User: The target is a short-chain dehydrogenase family protein from Mycobacteriales, possibly just one domain. Its site is a mostly helical surface with an adjoining strand, and the binder is an antibody Fv.

Target: MPRFPPHPDRRPAIVAGASSGIGAATAIELAAHGFPVALGARRVDKCQEIAEKIQADGGEAVALPLDVTDPDSVTGFVCHATEQLGDIEVLVAGAGDTYFGRLHETDTETFESQVRIHLIGANRLATAVLPGMLERQRGDLIFVGSDVALRQRPHMGAYGRPRPGWWRW

Starting binder: VH: QVQLKQSGPGLVQPGGSLSITCTVSGFSLKDYSIHWVRQSPGKGLEWLGVIYKHGITFYNTPFTSRLSINKDNSKSQVFFKMNSLQSNDTAIYYCARLSGRIRSAIGYWGQGTLVTVSA VL: DIQMTQSPVILSVSPGERVSFSCRASQSIGNNLHWYQQRTNGSPRLLIKYASTLESGIPSRFSGSGSGTDFTLSINSVESEDIADYYCQQDFSYLLTFGAGTKLELK

Predicted complex (target, then binder):
Amino acid sequence: MPRFPPHPDRRPAIVAGASSGIGAATAIELAAHGFPVALGARRVDKCQEIAEKIQADGGEAVALPLDVTDPDSVTGFVCHATEQLGDIEVLVAGAGDTYFGRLHETDTETFESQVRIHLIGANRLATAVLPGMLERQRGDLIFVGSDVALRQRPHMGAYGRPRPGWWRW
Amino acid sequence: QVQLKQSGPGLVQPGGSLSITCTVSGFSLKDYSIHWVRQSPGKGLEWLGVIYKHGITFYNTPFTSRLSINKDNSKSQVFFKMNSLQSNDTAIYYCARLSGRIRSAIGYWGQGTLVTVSA
Amino acid sequence: DIQMTQSPVILSVSPGERVSFSCRASQSIGNNLHWYQQRTNGSPRLLIKYASTLESGIPSRFSGSGSGTDFTLSINSVESEDIADYYCQQDFSYLLTFGAGTKLELK
């Protein structure tokens, strides 16, 4: 597949939950359009593989550890990504693998705990990038939702795709 | 043309405080973070902390309670302050910048400030 | 914290020999590993960034390799000016760490 022309402006992006699924696909697509990308996940080995693939294809990518349950990790990730790539203009958050099989087979407390952790992580990341974005008057926050987290879906093993048109490049 | 110039050497009594001013030229503190590293015979090169371009700081764990880094972008100055010094804090202290903006590592170092903590 | 272990502590070689410096990280750091040279009374000097990229102005006899946890700095023909201490440093995490260094000396 031919590479697209780079975005006319340099717009570094961070992608949380970038080790698989929609997060990985989003990071790869952003890099193919000339966005420098920082891939963050707790288990960073897969992010490293993806970053190396992006780099081999001529894109810009770094893989950095990210634990959204630790506020210092979130702030450190954003600042470190900023130092390596420049001012962050795009946040893609909530792109983790949040999977509960059939909801009737998962107790309510376990489901609520997973949803709460996921939302808190997205909020921490947003809080970390927003002050700079507001000062510069530039930035896009993209939250990837899963209909498993919002409604019951029998036998679903993966969550839904981001809506077309919610990203800018 | 990129330069980081540090204020001169210090003699500190045990329990005292250290202040170093790093004055930069050839670049703007709005665009680059400033890292601090010290070097001692006992521990070699030891990263102390960073002030990022937008003013957020992170300190190495042993120093979180006694290290403070601030800056004044308009004066091109970074201020390093450390309290409660003991003899094992005797070291050469450096301010430093990455060699470039993208995919880079620390490549510009100040001349170093020798700090001696004497009994 | 990510610990960086360098070995050996001292390398003694004859001029013109090939020498290799070892650095091991306590966890995978991808290629976020940088090498520095420090001569007596000097500030550290960046040699290699991102495991294998030679910094501008560094002689081509220096090279770096490795990824993950195991990294190597090599000098393919040691010269007298290469007498120095050599350090590895990671910036995979925002908490940067250096190795303890390897001293290079000539026999």

Expert: All structures and binding changes here are computed predictions, not observations. Numbering is sequential along each chain. Residues marked heavy or light are the antibody's; the rest are the target's. Each variant is compared with the baseline, the best design so far.

User: Heavy Arg103 in CDR-H3 grazes Ala61 and Gln84; light Phe92 in CDR-L3 packs against Val44, Ala63 and Pro65. Is predicted binding better or worse with heavy Arg103Pro and light Phe92Ile?

Expert: Worse. The proline makes no lasting contact, and the isoleucine meets Gln48 and Ala63, perhaps covering the nonpolar patch less well.

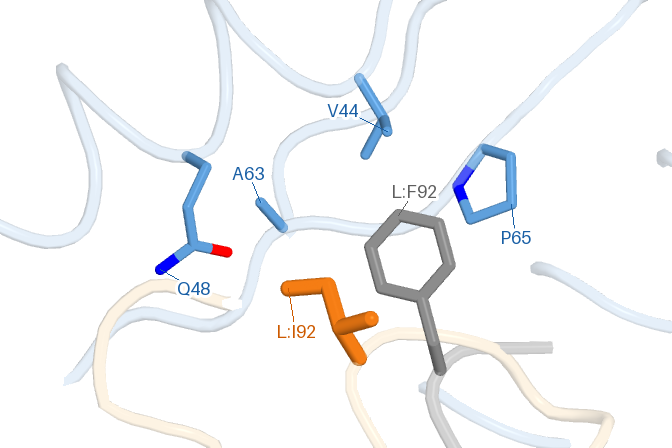
Light Phe92Ile near Val44, Ala63 and Pro65, with the old side chain gray, the new orange and target residues blue. Only one of the repeated predictions is pictured each time, with dashes for its possible hydrogen bonds; only those that persist from model to model count as bonds in the text.

User: Heavy Ile102 rests on Arg10 and Leu85, light Asn32 brushes Gln84, and light Tyr94 lies against Gly76 and His80. True or false: heavy Ile102Val, light Asn32Ile and light Tyr94Gly weaken predicted binding.

Expert: True. The valine meets Gly86, the other replacements only skim the target, and the antibody shifts. Losing the tyrosine ring plausibly removes support against the helix.

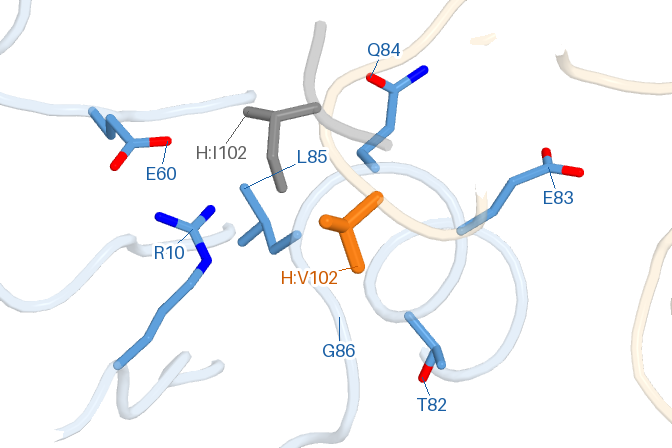
Heavy Ile102Val near Arg10, Leu85 and Gly86.

User: In CDR-L3, light Asp91 has a backbone hydrogen bond to His80, which light Ser93 grazes. What is the predicted effect of light Asp91Phe with Ser93Thr?

Expert: Improvement. The phenylalanine keeps that bond and packs against His80, the threonine meets Pro65, and heavy Ser104 and light Tyr50 gain hydrogen bonds to Gln84. Added packing probably helps. Both changes enter the baseline.

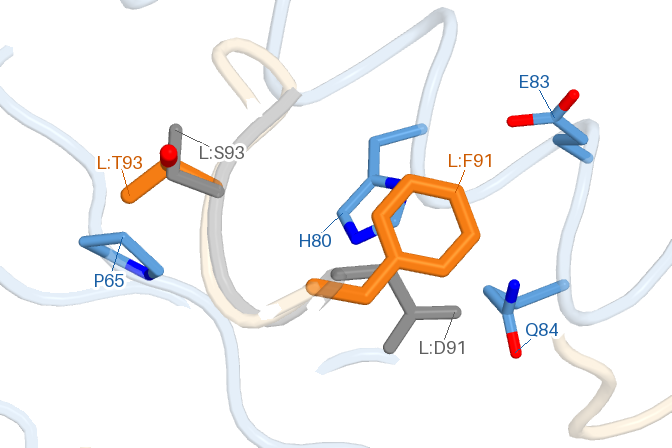
Light Asp91Phe and Ser93Thr near Pro65 and His80.

User: Heavy Leu98 leans on Glu83, heavy Arg103 pairs backbones with Gln84, and light Thr93 sits on Pro65. Would ordering heavy Leu98Pro, heavy Arg103Thr and light Thr93Asn give me a better predicted binder?

Expert: No, a far worse one, with no reliable placement on the target. Proline might distort CDR-H3.

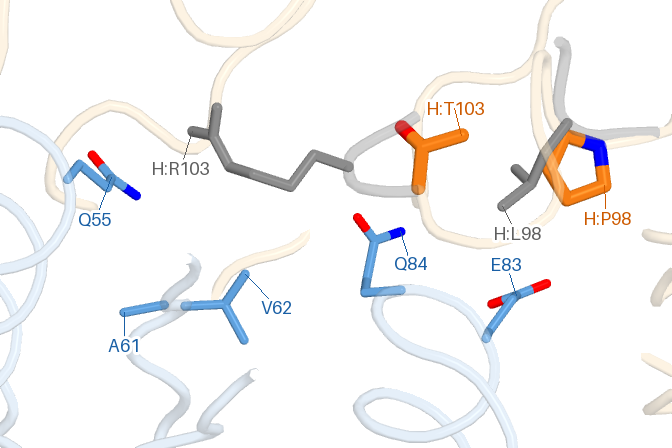
Heavy Arg103Thr and Leu98Pro near Glu83 and Gln84, overlaid on the earlier pose.

User: Light Ile29 brushes Gln48, light Asn32 has no stable contact, and light Phe91 holds His80. Tell me how light Ile29Tyr, Asn32Leu and Phe91Leu affect predicted binding.

Expert: It is much worse. The tyrosine packs on Gln48 and light Leu32 stays free, while light Leu91 trades His80 for Gln84. Losing the ring against His80 may be costly.

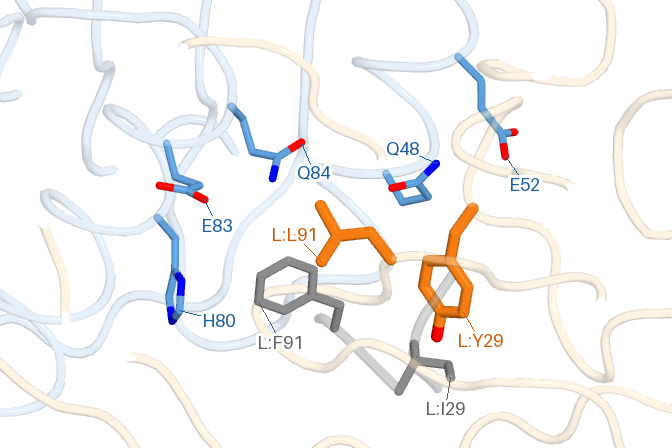
Light Phe91Leu and Ile29Tyr near Gln48, His80 and Gln84.

User: Heavy Ser33 hydrogen-bonds to Glu83, light Ile29 grazes Gln48, and light Tyr50 bonds to Gln84. True or false: heavy Ser33Asn, light Ile29Phe and light Tyr50Thr lower predicted affinity.

Expert: True, sharply. The first two keep their contacts, but the threonine seems too short to reach Gln84. Heavy Ile56 and Phe58 also lose helix packing.

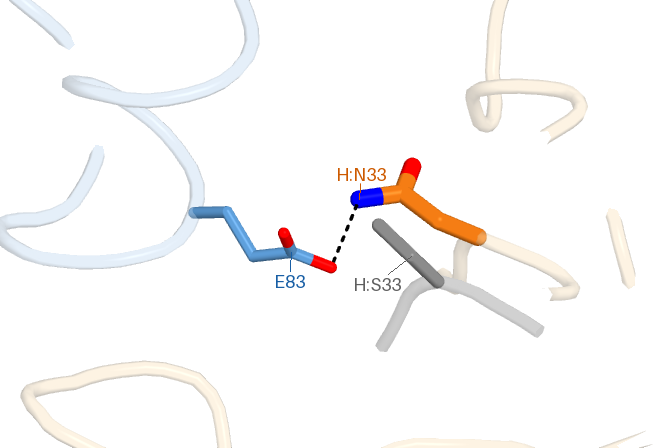
Heavy Ser33Asn beside Glu83.

User: Heavy Tyr52 covers Cys79 and Glu83, heavy Lys53 forms a salt bridge with Asp87, and heavy Leu98 touches Glu83. A verdict on the predicted effect of heavy Tyr52Phe, Lys53Ser and Leu98Phe?

Expert: Decline, and a steep one. No trustworthy pose emerges. Serine cannot supply the salt bridge, and the larger heavy Phe98 might crowd Glu83.

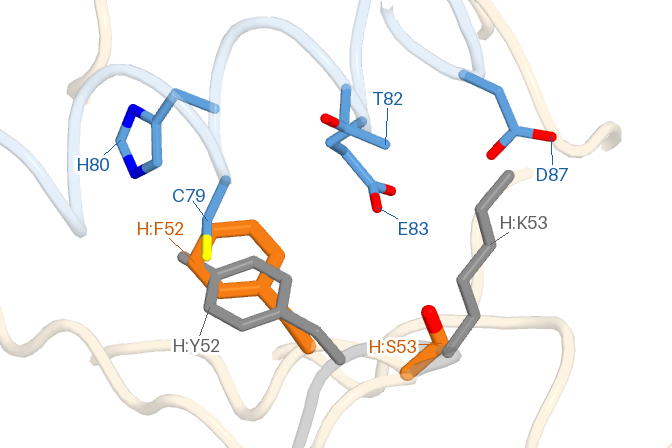
Heavy Tyr52Phe and Lys53Ser near Cys79, Glu83 and Asp87.

User: Heavy Ser33 bonds to Glu83, and heavy Phe58 in CDR-H2 spans Asp72, Thr75 and Gly76. Should I expect a better binder from heavy Ser33Tyr with Phe58Asn?

Expert: No, a worse one is predicted. The tyrosine packs on Cys79 and Glu83 without the hydrogen bond, and the asparagine bonds to Asp72's backbone. That probably replaces a ring poorly, since side-chain-free Gly76 offers a flat resting place.

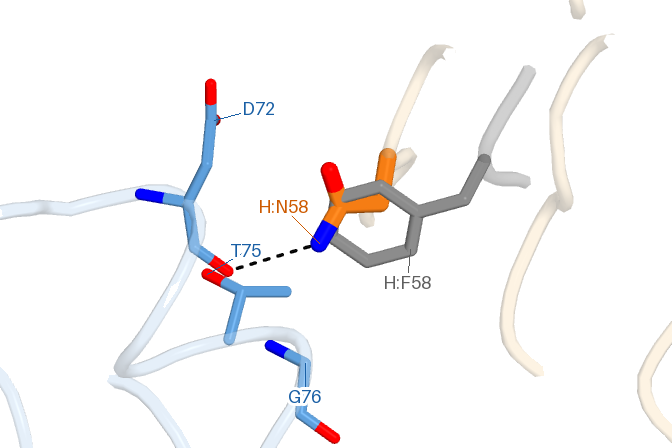
Heavy Phe58Asn near Asp72, Thr75 and Gly76.

User: Heavy Ile102 contacts Arg10 and Leu85, light Thr93 rests on Pro65, and light Leu96 has no lasting contact. Is predicted binding better or worse with heavy Ile102Arg, light Thr93Asn and light Leu96Tyr?

Expert: Better, and all three join the baseline. The arginine packs against Arg10 despite their like charges, the asparagine grazes Pro65, and the tyrosine brushes His80 and Glu83. These contacts hardly explain the gain. It may come from new hydrogen bonds elsewhere: light Asn31 to Gln48, and light Tyr94 to Pro65's backbone.

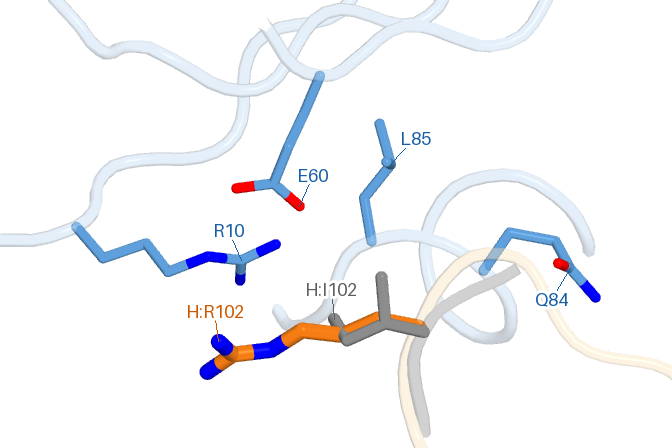
Heavy Ile102Arg near Arg10 and Leu85.

User: Heavy Leu98 meets Glu83, light Asn32 now bonds to Ala63's backbone, and light Phe92 has no firm contact. True or false: heavy Leu98Pro, light Asn32Gln and light Phe92Leu loosen predicted binding.

Expert: True, greatly. The pose shifts, and the replacements only graze Glu83, Val62 and Gln48, respectively. Heavy Arg103 loses Ala61 and Val62, suggesting a weaker hold on the strand.

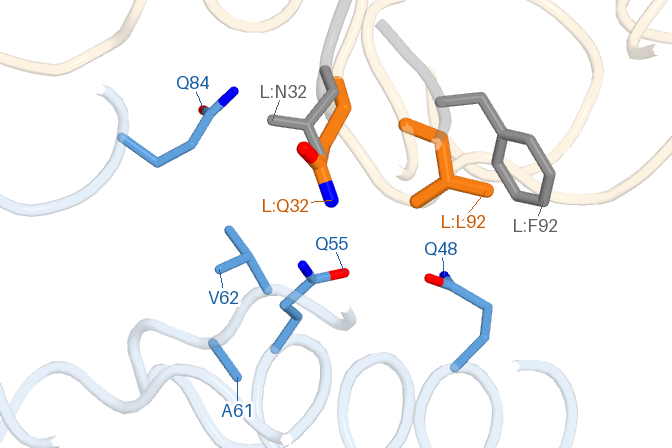
Light Asn32Gln and Phe92Leu near Gln48 and Val62, with the old binder overlaid on the new pose.

User: Heavy Ser33 bonds to Glu83, light Ser28 bonds to Asp45, and light Phe91 packs against Leu64 and His80. What is predicted for heavy Ser33Asn, light Ser28Asp and light Phe91Arg?

Expert: Decline, a large one. In a different pose, the asparagine still bonds to Glu83, and the arginine gains a salt bridge there and bonds to His80 and Gln84. The aspartate leaves Asp45, possibly repelled. The new polar contacts apparently cannot offset the losses.

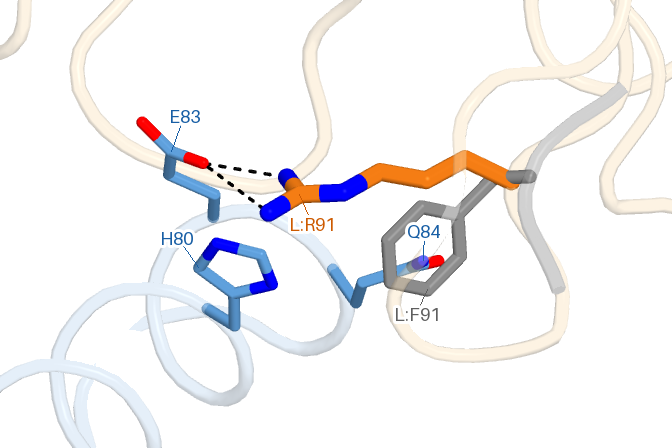
Light Phe91Arg near His80, Glu83 and Gln84, with the old binder overlaid on the new pose.

User: Light Asn32 bonds to Ala63's backbone, while light Phe92 lacks a stable partner. Would just light Asn32Gln and Phe92Leu give me a better predicted binder?

Expert: No, a worse one. The leucine reaches Val44, but the glutamine, perhaps too long, loses the Ala63 bond. The drop is smaller than when heavy Leu98Pro is included, implying that the proline adds its own cost.

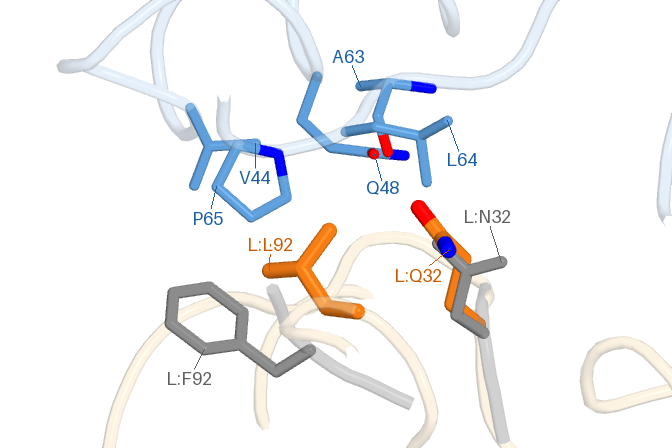
Light Phe92Leu and Asn32Gln near Val44 and Ala63, with the old binder overlaid on the new pose.

User: Heavy His54 skims Thr82 and Asp87; heavy Ser99 and light Phe92 hold nothing steadily. Tell me how heavy His54Asn, heavy Ser99Ala and light Phe92Leu fare in predicted binding.

Expert: Far worse. Only the leucine makes contact, at Gln48, while light Asn31 and heavy Ser104 lose hydrogen bonds. The old residues' sparse contacts don't explain the drop; they may shape their loops.

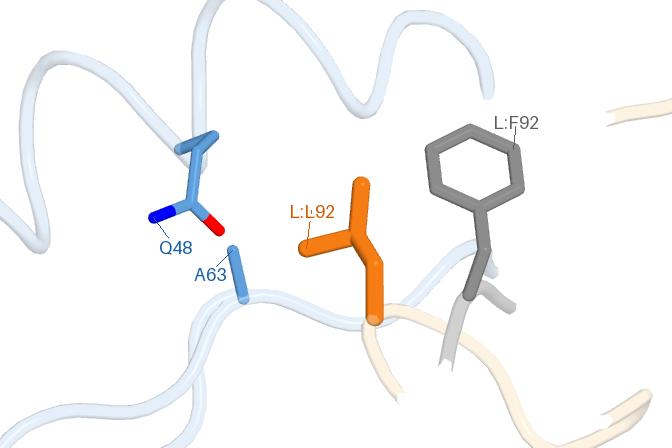
Light Phe92Leu near Gln48 and Ala63, with the old binder overlaid on the new pose.

User: Heavy Arg102 lies against Arg10. Heavy Arg103 packs on Gln55 and Val62 and bonds to the Ala61 and Gln84 backbones. Light Phe91 covers Leu64 and His80. True or false: heavy Arg102Phe, heavy Arg103Gln and light Phe91Ser reduce predicted affinity.

Expert: True, substantially. The phenylalanine spreads over Arg10, Gln84, Leu85 and Gly86, but the glutamine keeps only a Gln84 bond and the serine merely brushes His80. Lost reach and packing probably outweigh any relief from charge repulsion.

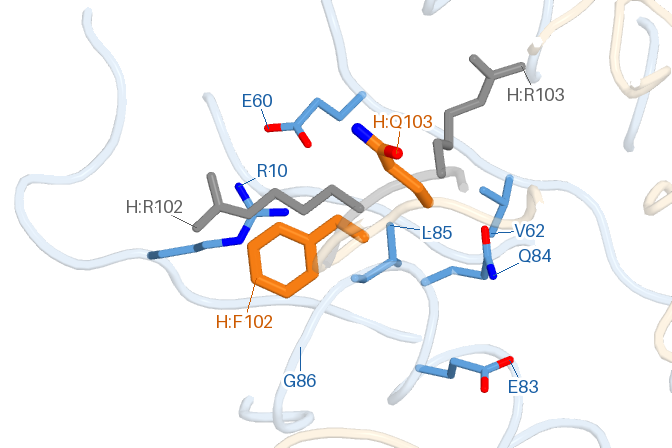
Heavy Arg102Phe and Arg103Gln near Arg10, Val62 and Gln84.

User: Heavy His54 grazes Thr82 and Asp87, heavy Arg103 links the strand to Gln84, and light Phe91 rests on Leu64 and His80. A verdict on the predicted effect of heavy His54Asn, heavy Arg103Thr and light Phe91Ser?

Expert: Decline, a marked one. The antibody shifts, and all three replacements make only glancing contact. Short side chains seem unable to replace the arginine and the ring.

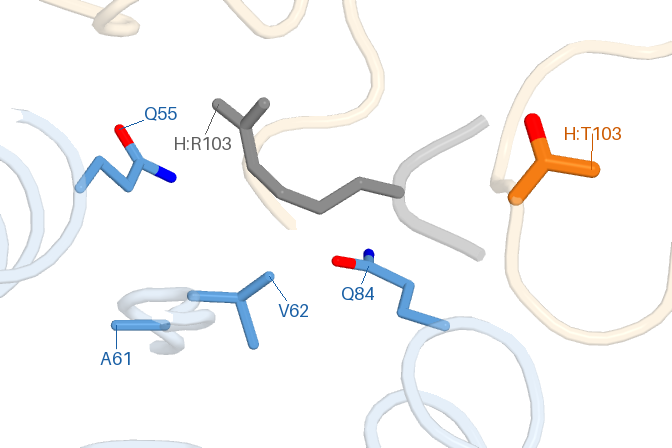
Heavy Arg103Thr near Ala61, Val62 and Gln84.

User: Which design is best overall?

Expert: The one with heavy Ile102Arg and light Asp91Phe, Ser93Asn and Leu96Tyr. It is predicted to bind far better than the start, with a confidently modelled interface.

Sequence: VH: QVQLKQSGPGLVQPGGSLSITCTVSGFSLKDYSIHWVRQSPGKGLEWLGVIYKHGITFYNTPFTSRLSINKDNSKSQVFFKMNSLQSNDTAIYYCARLSGRRRSAIGYWGQGTLVTVSA VL: DIQMTQSPVILSVSPGERVSFSCRASQSIGNNLHWYQQRTNGSPRLLIKYASTLESGIPSRFSGSGSGTDFTLSINSVESEDIADYYCQQFFNYLYTFGAGTKLELK

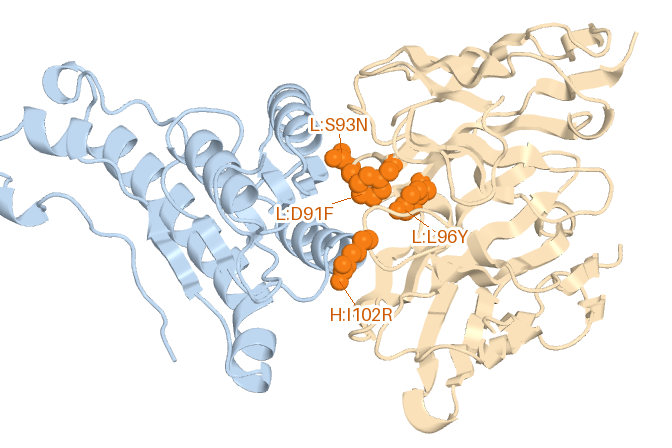
The whole final complex, with the target pale blue, the binder pale orange and changed side chains as orange spheres.

User: What does this target want from a binder?

Expert: The predictions favor aromatic rings along the helix: heavy Tyr52 on Cys79, heavy Phe58 on Gly76, and light Phe91 and Tyr94 on His80. Glu83 takes hydrogen bonds from heavy Ser33 and His35 and packing from heavy Leu98. Asp87 pairs with positive heavy Lys53, and Gln84 with heavy Ser104 and light Tyr50. Long heavy Arg103 and short, polar light Asn32 hold the strand's backbone, while light Ser28 and Asn31 bond to Asp45 and Gln48.

They disfavor proline in CDR-H3, shrinking those rings or heavy Arg103, and replacing light Phe92, despite its sparse final contacts. Since changes come in groups, most single-position preferences remain inferences.